Tuning an antibody against a Fis-like DNA-binding protein

Our target was a putative Fis-like DNA-binding protein from Gammaproteobacteria, with this sequence: MSPTLNRSQQETQLEPLGHGTLRDHVDRALANYFAHLDGHPVDNVYELVLSEIEPPLLERVLKFTNRNQTKASAILGLNRGTLRKKLKMYGLLT

The starting binder was an antibody Fv, with this sequence: VH: QVQLVQSGAEVKKPGASVKVSCKAFGYSFLRNLYHWVRQAPGQGLEWVGWIYPIRGRTNYAQKFQGRVTMTRDTSISTAYMELSRLRSDDTAVYYCARLYIDTEDNIIWGQGTMVTVSS VL: DIQMTQSPSSVSASVGDRVTIACRASESIDDELNWYQQRPGKAPQLLIYAASNLQSGVPSRFSGSGSGTDFTLTINSLQPEDFATYYCQQLDKSPYTFGGGTKLEIK

The predicted pose of the binder on its target:
């Protein structure tokens, strides 16, 4: 049984300009990652994926808000403290 | 349930190094900054630096740059602080801490590790 | 480095009193300020985060205010367990400096 998106909510999905959605790229990257483990143990995949996705998300929203962190936190749906912690973790705070 | 447990007290001579451990209990080790803060006897709190465990990124106070090295072992959820070329004025309690509030985590301090540097 | 100047360095007060502790930053830190309580021999404990937000489980007699460079911690109706040392800390930019502390003594 698949989750069903509300028709009115489909217009808020990330739309590509070219060769696939963000979802498609993440899926392809993970398929390749799991296919090439070659016997190595698998752990921390959740944090691995977040640490690859969050930096470009944060940087783009910061660019959009002209680096206004209060506006960026509102757009991201994060409190400002959480945003600042992530920016420090990823070396994006200047 | 979530807590930070530090290694035991250390007595060192000037010129030696010390390595303090901080074990995190809870699933969020990789999603946090781990700060180190020290307090000399009878004195205030002094920030040493932080480490981000998943990539090992660090940030040190300039005062400690070149003498402090922060590392981690993600397999045992443990952060480390090593301070080299110890001097008597490095005698302090060394705390590890998470210093930010967010929806999944609280500020938590370790119990502290006394490091005594004496001849 | 952002210098955090805390005053007074000590204060003597009685149970039931109102106490105000000040913290001044050498440059704007917006609201990136935490207040901690430290009892002798114990690790610090969070009271207030982001200048004015009361940590869960902290009694409502504690409050924080300010933004930019000037901040205050207020303790209304002092209780016996409030006699401790209080620190402010800025978390705006590295190094994340602390104030010098305010020792609150009973008398």
């Amino acid at each position: 049984m698949s989750p069903t998106l509300n028709r009115s909510q489909q217009e808020t999905q990330l739309e590509p300009l070219g060769h696939g959605t963000l979802r498609d790229h993440v899926d392809r990257a993970l398929a390749n990652y799991f296919a090439h483990l070659d016997g190595h143990p698998v752990d921390n995949v959740y944090e691995l994926v977040l640490s690859e996705i969050e930096p470009p998300l944060l940087e783009r929203v910061l660019k959009f808000t002209n680096r206004n962190q209060t506006k960026a936190s509102a757009i991201l749906g994060l409190n400002r403290g959480t945003l600042r912690k992530k920016l420090k973790m990823y070396g994006l705070l200047t | 349930q979530v807590q930070l447990v530090q290694s035991g007290a250390e007595v060192k001579k000037p010129g030696a190094s010390v390595k303090v451990s901080c074990k995190a209990f809870g699933y969020s080790f990789l999603r946090n900054l781990y700060h180190w803060v020290r307090q000399a006897p009878g004195q205030g709190l002094e920030w040493v630096g932080w480490i981000y465990p998943i990539r090992g990124r660090t940030n040190y106070a300039q005062k400690f740059q070149g003498r402090v090295t922060m590392t981690r072992d993600t397999s045992i959820s443990t952060a480390y602080m090593e301070l080299s070329r110890l001097r008597s004025d490095d005698t302090a309690v060394y705390y590890c801490a998470r210093l930010y509030i967010d929806t999944e985590d609280n500020i938590i301090w370790g119990q502290g590790t006394m490091v005594t540097v004496s001849s | 480095d952002i210098q955090m100047t805390q005053s007074p360095s000590s204060v003597s007060a009685s149970v039931g009193d109102r106490v105000t502790i000040a913290c001044r930053a050498s440059e704007s830190i917006d609201d990136e300020l935490n207040w901690y309580q430290q009892r002798p021999g114990k690790a610090p404990q969070l009271l207030i985060y982001a200048a004015s937000n009361l940590q869960s489980g902290v009694p409502s007699r504690f409050s924080g205010s300010g933004s930019g460079t000037d901040f205050t911690l207020t303790i209304n109706s002092l209780q016996p367990e409030d006699f401790a040392t209080y620190y402010c800390q800025q978390l705006d930019k590295s190094p994340y400096t602390f104030g010098g502390g305010t020792k609150l003594e009973i008398k």

I'll mark binder residues HC for heavy chain or LC for light chain, numbered sequentially along each, and residues with no chain label belong to the target. A script chose the mutations, and every structure and every verdict on binding was computed, not measured.

The site was largely helical. It offered a basic stretch, with Arg80, Arg84, Lys85, Lys86 and Lys88, then a hydrophobic patch at Met89 and Tyr90, and a polar, acidic flank around Glu47, Ser51 and Glu52. At the start, light chain carboxylates paired with the arginines, HC Asp102 paired with Lys85, and CDR-H1 and CDR-H2 covered the patch and the flank. Each step was compared with the parent sequence, meaning the best design up to that point.

The first step combined HC Leu30Ile and HC Thr103Glu. In terms of predicted binding, this was a large setback. HC Leu30 had rested against Asn44, and HC Thr103 had only grazed Thr82. The variant could not be placed reliably on the target, and those modest contacts did not explain why.

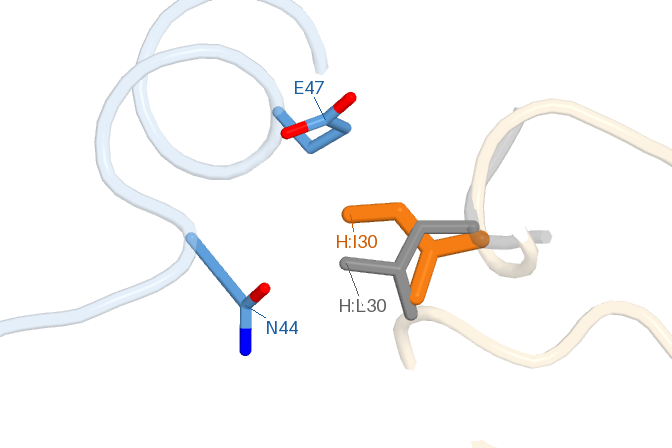
HC Leu30Ile is shown near Asn44 and Glu47, with the old side chain in gray, the new one in orange and target residues in blue. Each close-up shows one of several predicted models, with close polar atoms joined by dashes; a bond that most other predictions lack is treated as absent in the text.

The HC Ile101Phe and HC Glu104Asp changes came next, and together they were predicted to hurt binding badly. HC Ile101 had just brushed Thr82, while HC Glu104 had no lasting contact. With no trustworthy model of the new complex, the cause remained unclear.

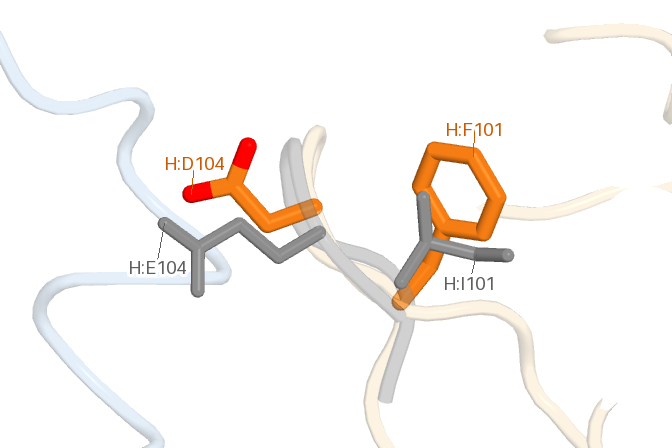
HC Ile101Phe and HC Glu104Asp are shown, with no target residue close enough to draw.

Once HC Leu33Phe and HC Asp102Tyr were made, the binder was expected to grip far more loosely than the parent sequence. HC Leu33 had sat against Lys88 and Met89, and HC Asp102 had formed a salt bridge with Lys85. No dependable complex emerged. Removing a negative charge from beside this basic stretch may have been costly, though the added bulk could also have mattered.

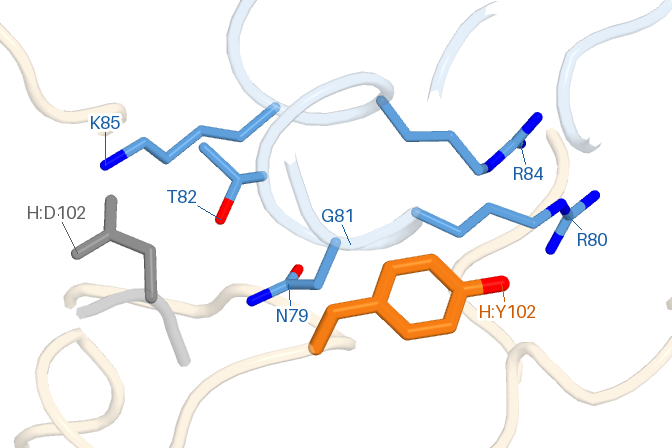
HC Asp102Tyr is shown with target residues including Arg80, Thr82, Arg84 and Lys85.

Then came HC Leu99Asp, HC Tyr100Pro and LC Ser94Ile. For modelled binding, this was an improvement over the parent sequence. HC Leu99 had made no consistent contact, but the aspartate lay against Lys85 and formed a salt bridge with it. Where HC Tyr100 had leaned on that lysine, the proline made a backbone hydrogen bond to it. LC position 94 had no steady contact before or after, and HC Tyr52 lost touch with Tyr90.

Better polar pairing with Lys85 seemed the likeliest benefit, although no mutation was tested alone. All three were carried forward.

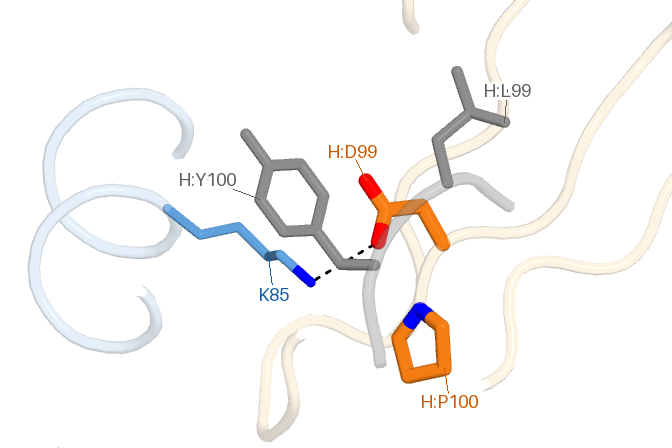
HC Leu99Asp and HC Tyr100Pro are shown beside Lys85.

On that background, the HC Arg31Leu and LC Asp92Trp changes severely damaged predicted binding. In the new parent sequence, HC Arg31 had touched Glu47 and Leu50, hydrogen bonded to Ser51 and paired with Glu54. LC Asp92 had made a salt bridge with Arg84 and a backbone hydrogen bond to Lys88. The variant found no convincing placement, plausibly because hydrophobic side chains could not replace those charge pairs.

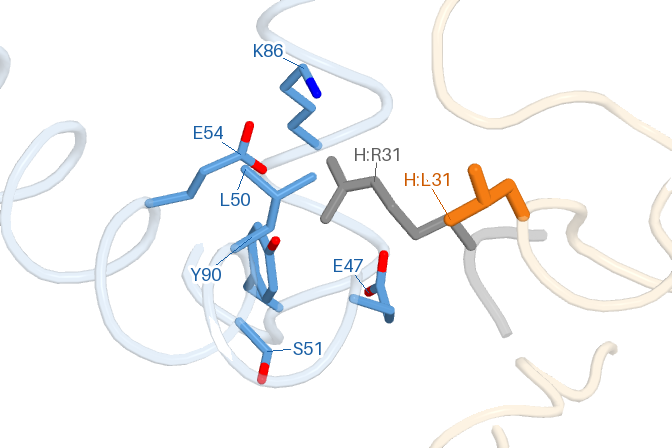
HC Arg31Leu is shown among Glu47, Leu50, Ser51, Glu54, Lys86 and Tyr90.

With HC Trp50Asn, HC Asp102Glu and LC Asp92Gln in place, the binder was predicted to hold the target much more weakly. HC Trp50 had covered Met89, HC Asp102 had by now paired with Lys86, and LC Asp92 had paired with Arg84. The new contacts could not be established. Losing an aromatic surface, lengthening an acid or neutralizing a charge could each have contributed.

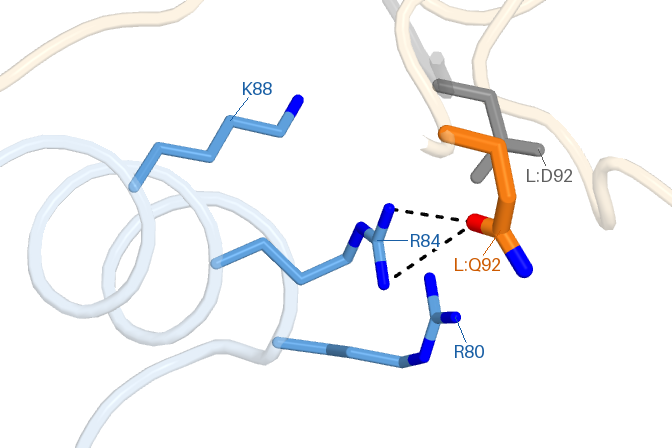
LC Asp92Gln is shown with Arg80, Arg84 and Lys88.

The next step paired HC Leu30Gln with HC Asp99Tyr. In computed binding, it fell far behind the parent sequence. HC Leu30 had nestled against Asn44 and Glu47, and HC Asp99 had supplied a salt bridge to Lys85. The variant's position was uncertain, but tyrosine could not have offered that charge, which was one plausible reason for the loss.

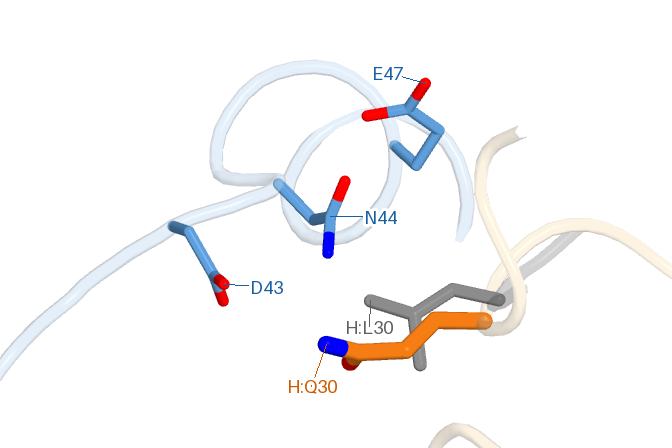
HC Leu30Gln is shown near Asp43, Asn44 and Glu47.

The HC Arg57Lys and HC Ile101Phe changes were predicted to help binding. HC Arg57 had only skimmed Met89, Tyr90 and Gly91, whereas the lysine settled against Met89. HC Ile101 had touched Met89, but the phenylalanine spread across Lys85, Lys86, Met89 and Tyr90. A broad ring suited such a surface, with the lysines' hydrocarbon stems extending the hydrophobic patch. Nearby, HC Leu33 shifted from Met89 to Lys85, HC Ile54 shifted from Ser51 to Glu47, and HC Tyr52 lost a hydrogen bond to Ser51.

Both mutations were kept. Notice that this same phenylalanine had been part of a losing pair earlier, so its value may have depended on its partner mutation or on the remodelled loop beside it.

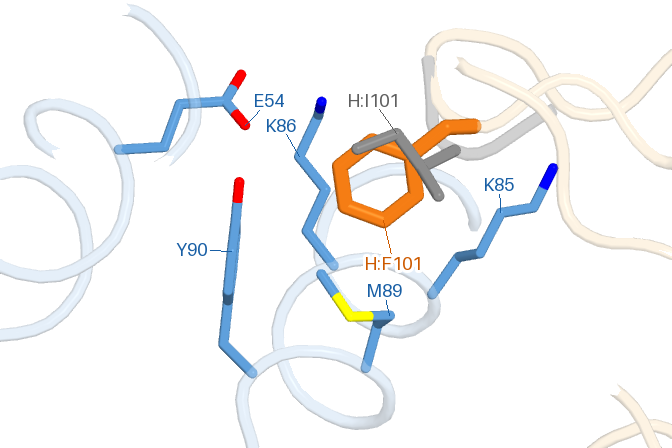
HC Ile101Phe is shown with Glu54, Lys85, Lys86, Met89 and Tyr90.

Once HC Tyr52Leu, HC Arg55Asn and HC Thr103Ser were introduced, the expected grip was far looser than that of the parent sequence. HC Tyr52 had pressed on Met89, HC Arg55 had engaged Ser51 and Glu52, and HC Thr103 had made a backbone hydrogen bond to Lys85. No reliable arrangement was found. The loss of the ring or of the arginine's salt bridge to Glu52 seemed a reasonable suspect.

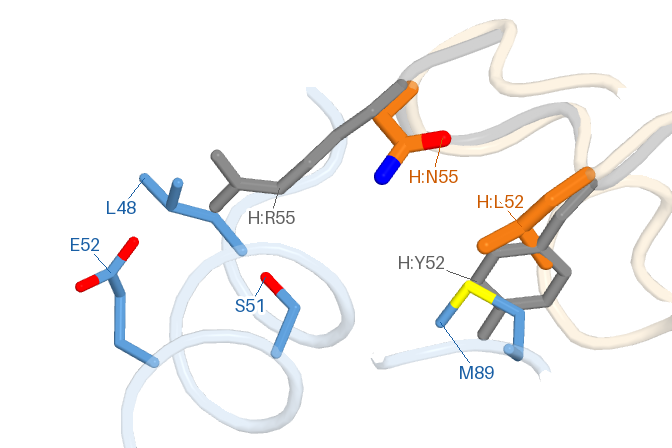
HC Tyr52Leu and HC Arg55Asn are shown with Leu48, Ser51, Glu52 and Met89.

HC Arg31Ile and HC Tyr52Phe followed. As far as predicted binding went, they were a long way backward. HC Arg31 had lain along Glu47 and Leu50 and paired with Glu54, while HC Tyr52 had met Met89. The model gave no clear complex. Since the aromatic ring survived, suspicion leaned toward the missing arginine, though the tyrosine's hydroxyl could not be dismissed.

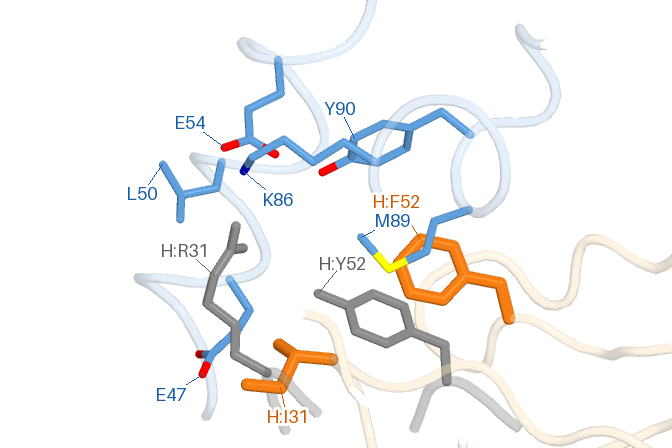
HC Arg31Ile and HC Tyr52Phe are shown with target residues including Glu47, Leu50, Glu54 and Met89.

The HC Ile54Lys and LC Glu32His changes were computed to weaken binding greatly. HC Ile54 had contacted Glu47, and LC Glu32 had formed a salt bridge with Arg84. You might have expected a lysine to suit Glu47, but the variant had no credible placement. Any such benefit may have been outweighed by a poor fit or by the loss of the light chain acid.

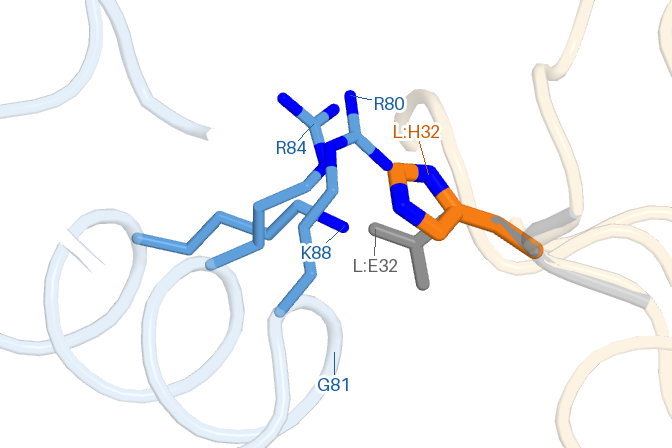
LC Glu32His is shown with Arg80, Gly81, Arg84 and Lys88.

After HC Leu30Ile, HC Tyr52Leu and HC Phe101Ile, the binder was predicted to hold on far less tightly. HC Leu30 had touched Asn44 and Glu47, and the aromatic residues had both met Met89, with HC Phe101 also covering Lys85, Lys86 and Tyr90. The new geometry was unresolved, but smaller aliphatic side chains probably covered that patch less well.

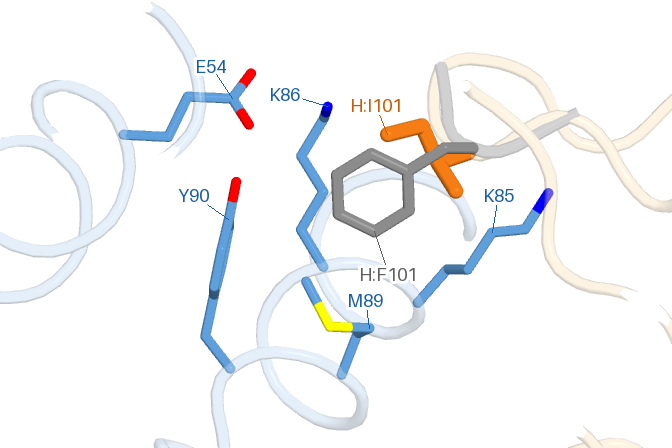
HC Phe101Ile is shown with Glu54, Lys85, Lys86, Met89 and Tyr90.

Another step joined HC Arg31His with HC Phe101Met. In terms of modelled binding, it was much worse than the parent sequence. It removed the arginine that had paired with Glu54 and the ring that had covered the hydrophobic patch, and it left no dependable structure to inspect. Histidine, shorter and mostly neutral, and methionine, flexible and narrow, may have been poor stand-ins.

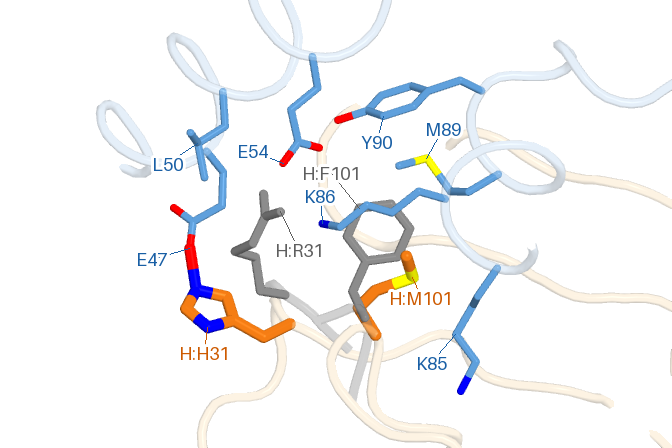
HC Arg31His and HC Phe101Met are shown with target residues including Glu47, Glu54, Lys85, Met89 and Tyr90.

The HC Ile54Ser and HC Glu104Asp changes strengthened predicted binding. The serine kept the isoleucine's contact with Glu47 and added a hydrogen bond, giving that carboxylate a polar partner. HC Glu104 had hydrogen bonded to the backbone of Gly81 and Thr82. The shorter aspartate still rested on Gly81 and now bonded to both the backbone and the side chain of Thr82. HC Arg31 also gained contact with Tyr46.

Either substitution might have driven the gain, and both joined the parent sequence. The aspartate, too, had once belonged to a losing pair, again suggesting that context mattered.

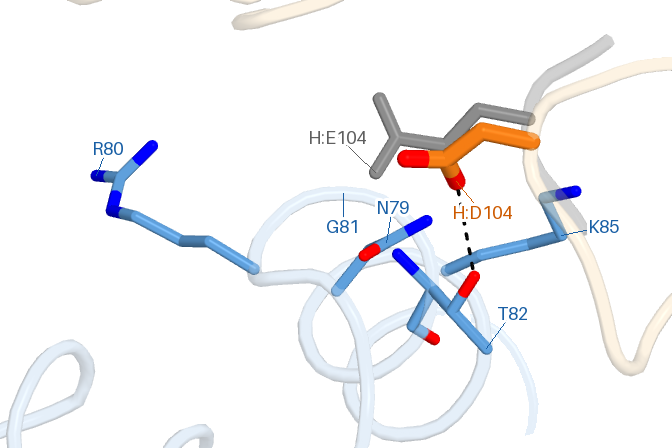
HC Glu104Asp is shown with Asn79, Arg80, Gly81, Thr82 and Lys85.

Once HC Arg31His, HC Tyr52Leu and HC Asp104Leu were made, the modelled grip became far looser, and the binder sat differently on the target. HC Arg31 had paired with Glu47 and Glu54, and HC Asp104 had bonded to Thr82, but neither replacement held a steady contact. HC Leu52 touched Tyr90, whereas the tyrosine had hydrogen bonded to Glu47 and rested on Met89. Losing these polar anchors together probably undid the earlier arrangement.

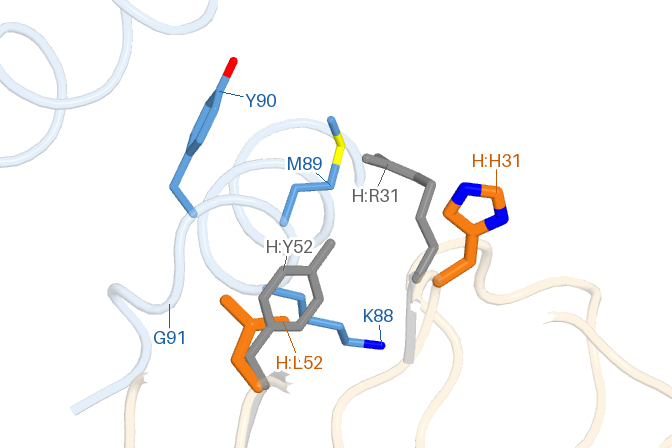
HC Arg31His and HC Tyr52Leu are shown with Lys88, Met89, Tyr90 and Gly91.

Then came HC Lys57Ile and HC Pro100Glu. For predicted binding, this was a step backward from the parent sequence. The isoleucine only grazed Met89, where the lysine had sat against it, while the glutamate preserved the backbone hydrogen bond to Lys85. Elsewhere, HC Asp104 lost its hydrogen bonds to Thr82, and HC Arg31 no longer lay against Glu47. Those losses apparently outweighed a salt bridge gained between LC Asp31 and Arg80, and the parent sequence stayed.

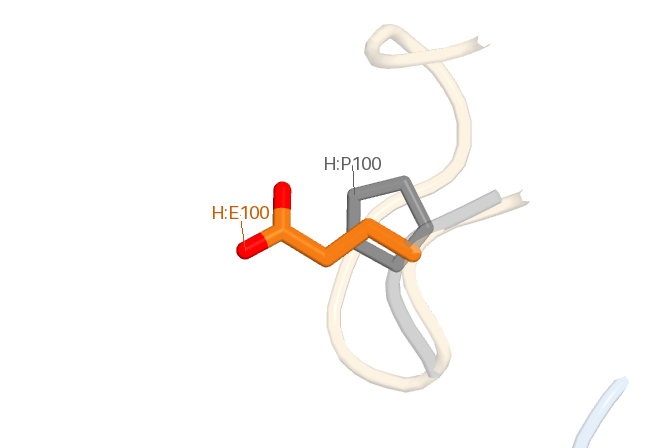
HC Pro100Glu is shown, with no target residue close enough to draw.

The best design therefore carried HC Ile54Ser, HC Arg57Lys, HC Leu99Asp, HC Tyr100Pro, HC Ile101Phe, HC Glu104Asp and LC Ser94Ile. It was predicted to bind far better than the start, with a confidently modelled interface, and this was its sequence: VH: QVQLVQSGAEVKKPGASVKVSCKAFGYSFLRNLYHWVRQAPGQGLEWVGWIYPSRGKTNYAQKFQGRVTMTRDTSISTAYMELSRLRSDDTAVYYCARDPFDTDDNIIWGQGTMVTVSS VL: DIQMTQSPSSVSASVGDRVTIACRASESIDDELNWYQQRPGKAPQLLIYAASNLQSGVPSRFSGSGSGTDFTLTINSLQPEDFATYYCQQLDKIPYTFGGGTKLEIK

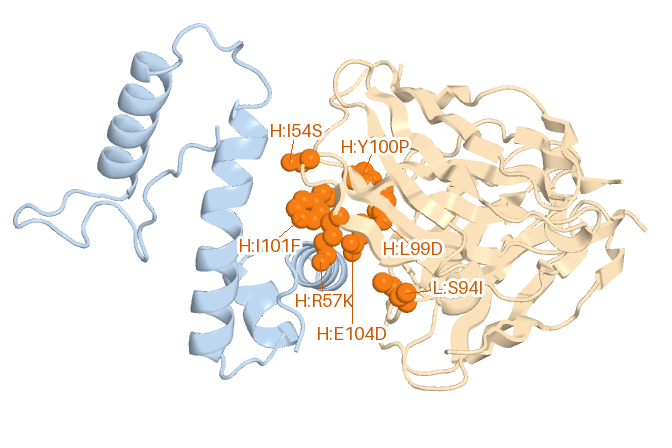
The whole final complex is shown with the target in pale blue, the binder in pale orange and the side chains that differ from the start as orange spheres.

So what did this target want? Because the mutations came in groups, the answer for each position was an inference. Along the basic stretch, the predictions favored acids: HC Asp99 for Lys85, HC Asp102 for Lys86, and LC Asp30, LC Glu32 and LC Asp92 for the region of Arg80 and Arg84. Around Met89 they favored aromatic rings at HC positions 50, 52 and 101, with HC Lys57 alongside. On the acidic flank they favored the long, positive HC Arg31, reaching Glu47 and Glu54, with leucine retained at HC position 30. Short hydrogen bonding side chains suited the edges, HC Ser54 at Glu47 and HC Asp104 at Thr82, while HC Pro100 offered a backbone bond to Lys85.

The predictions went against combinations that stripped those charges or traded those rings for smaller side chains. Even conservative swaps appeared among the large losses, so each needed judging in the sequence where it would actually sit.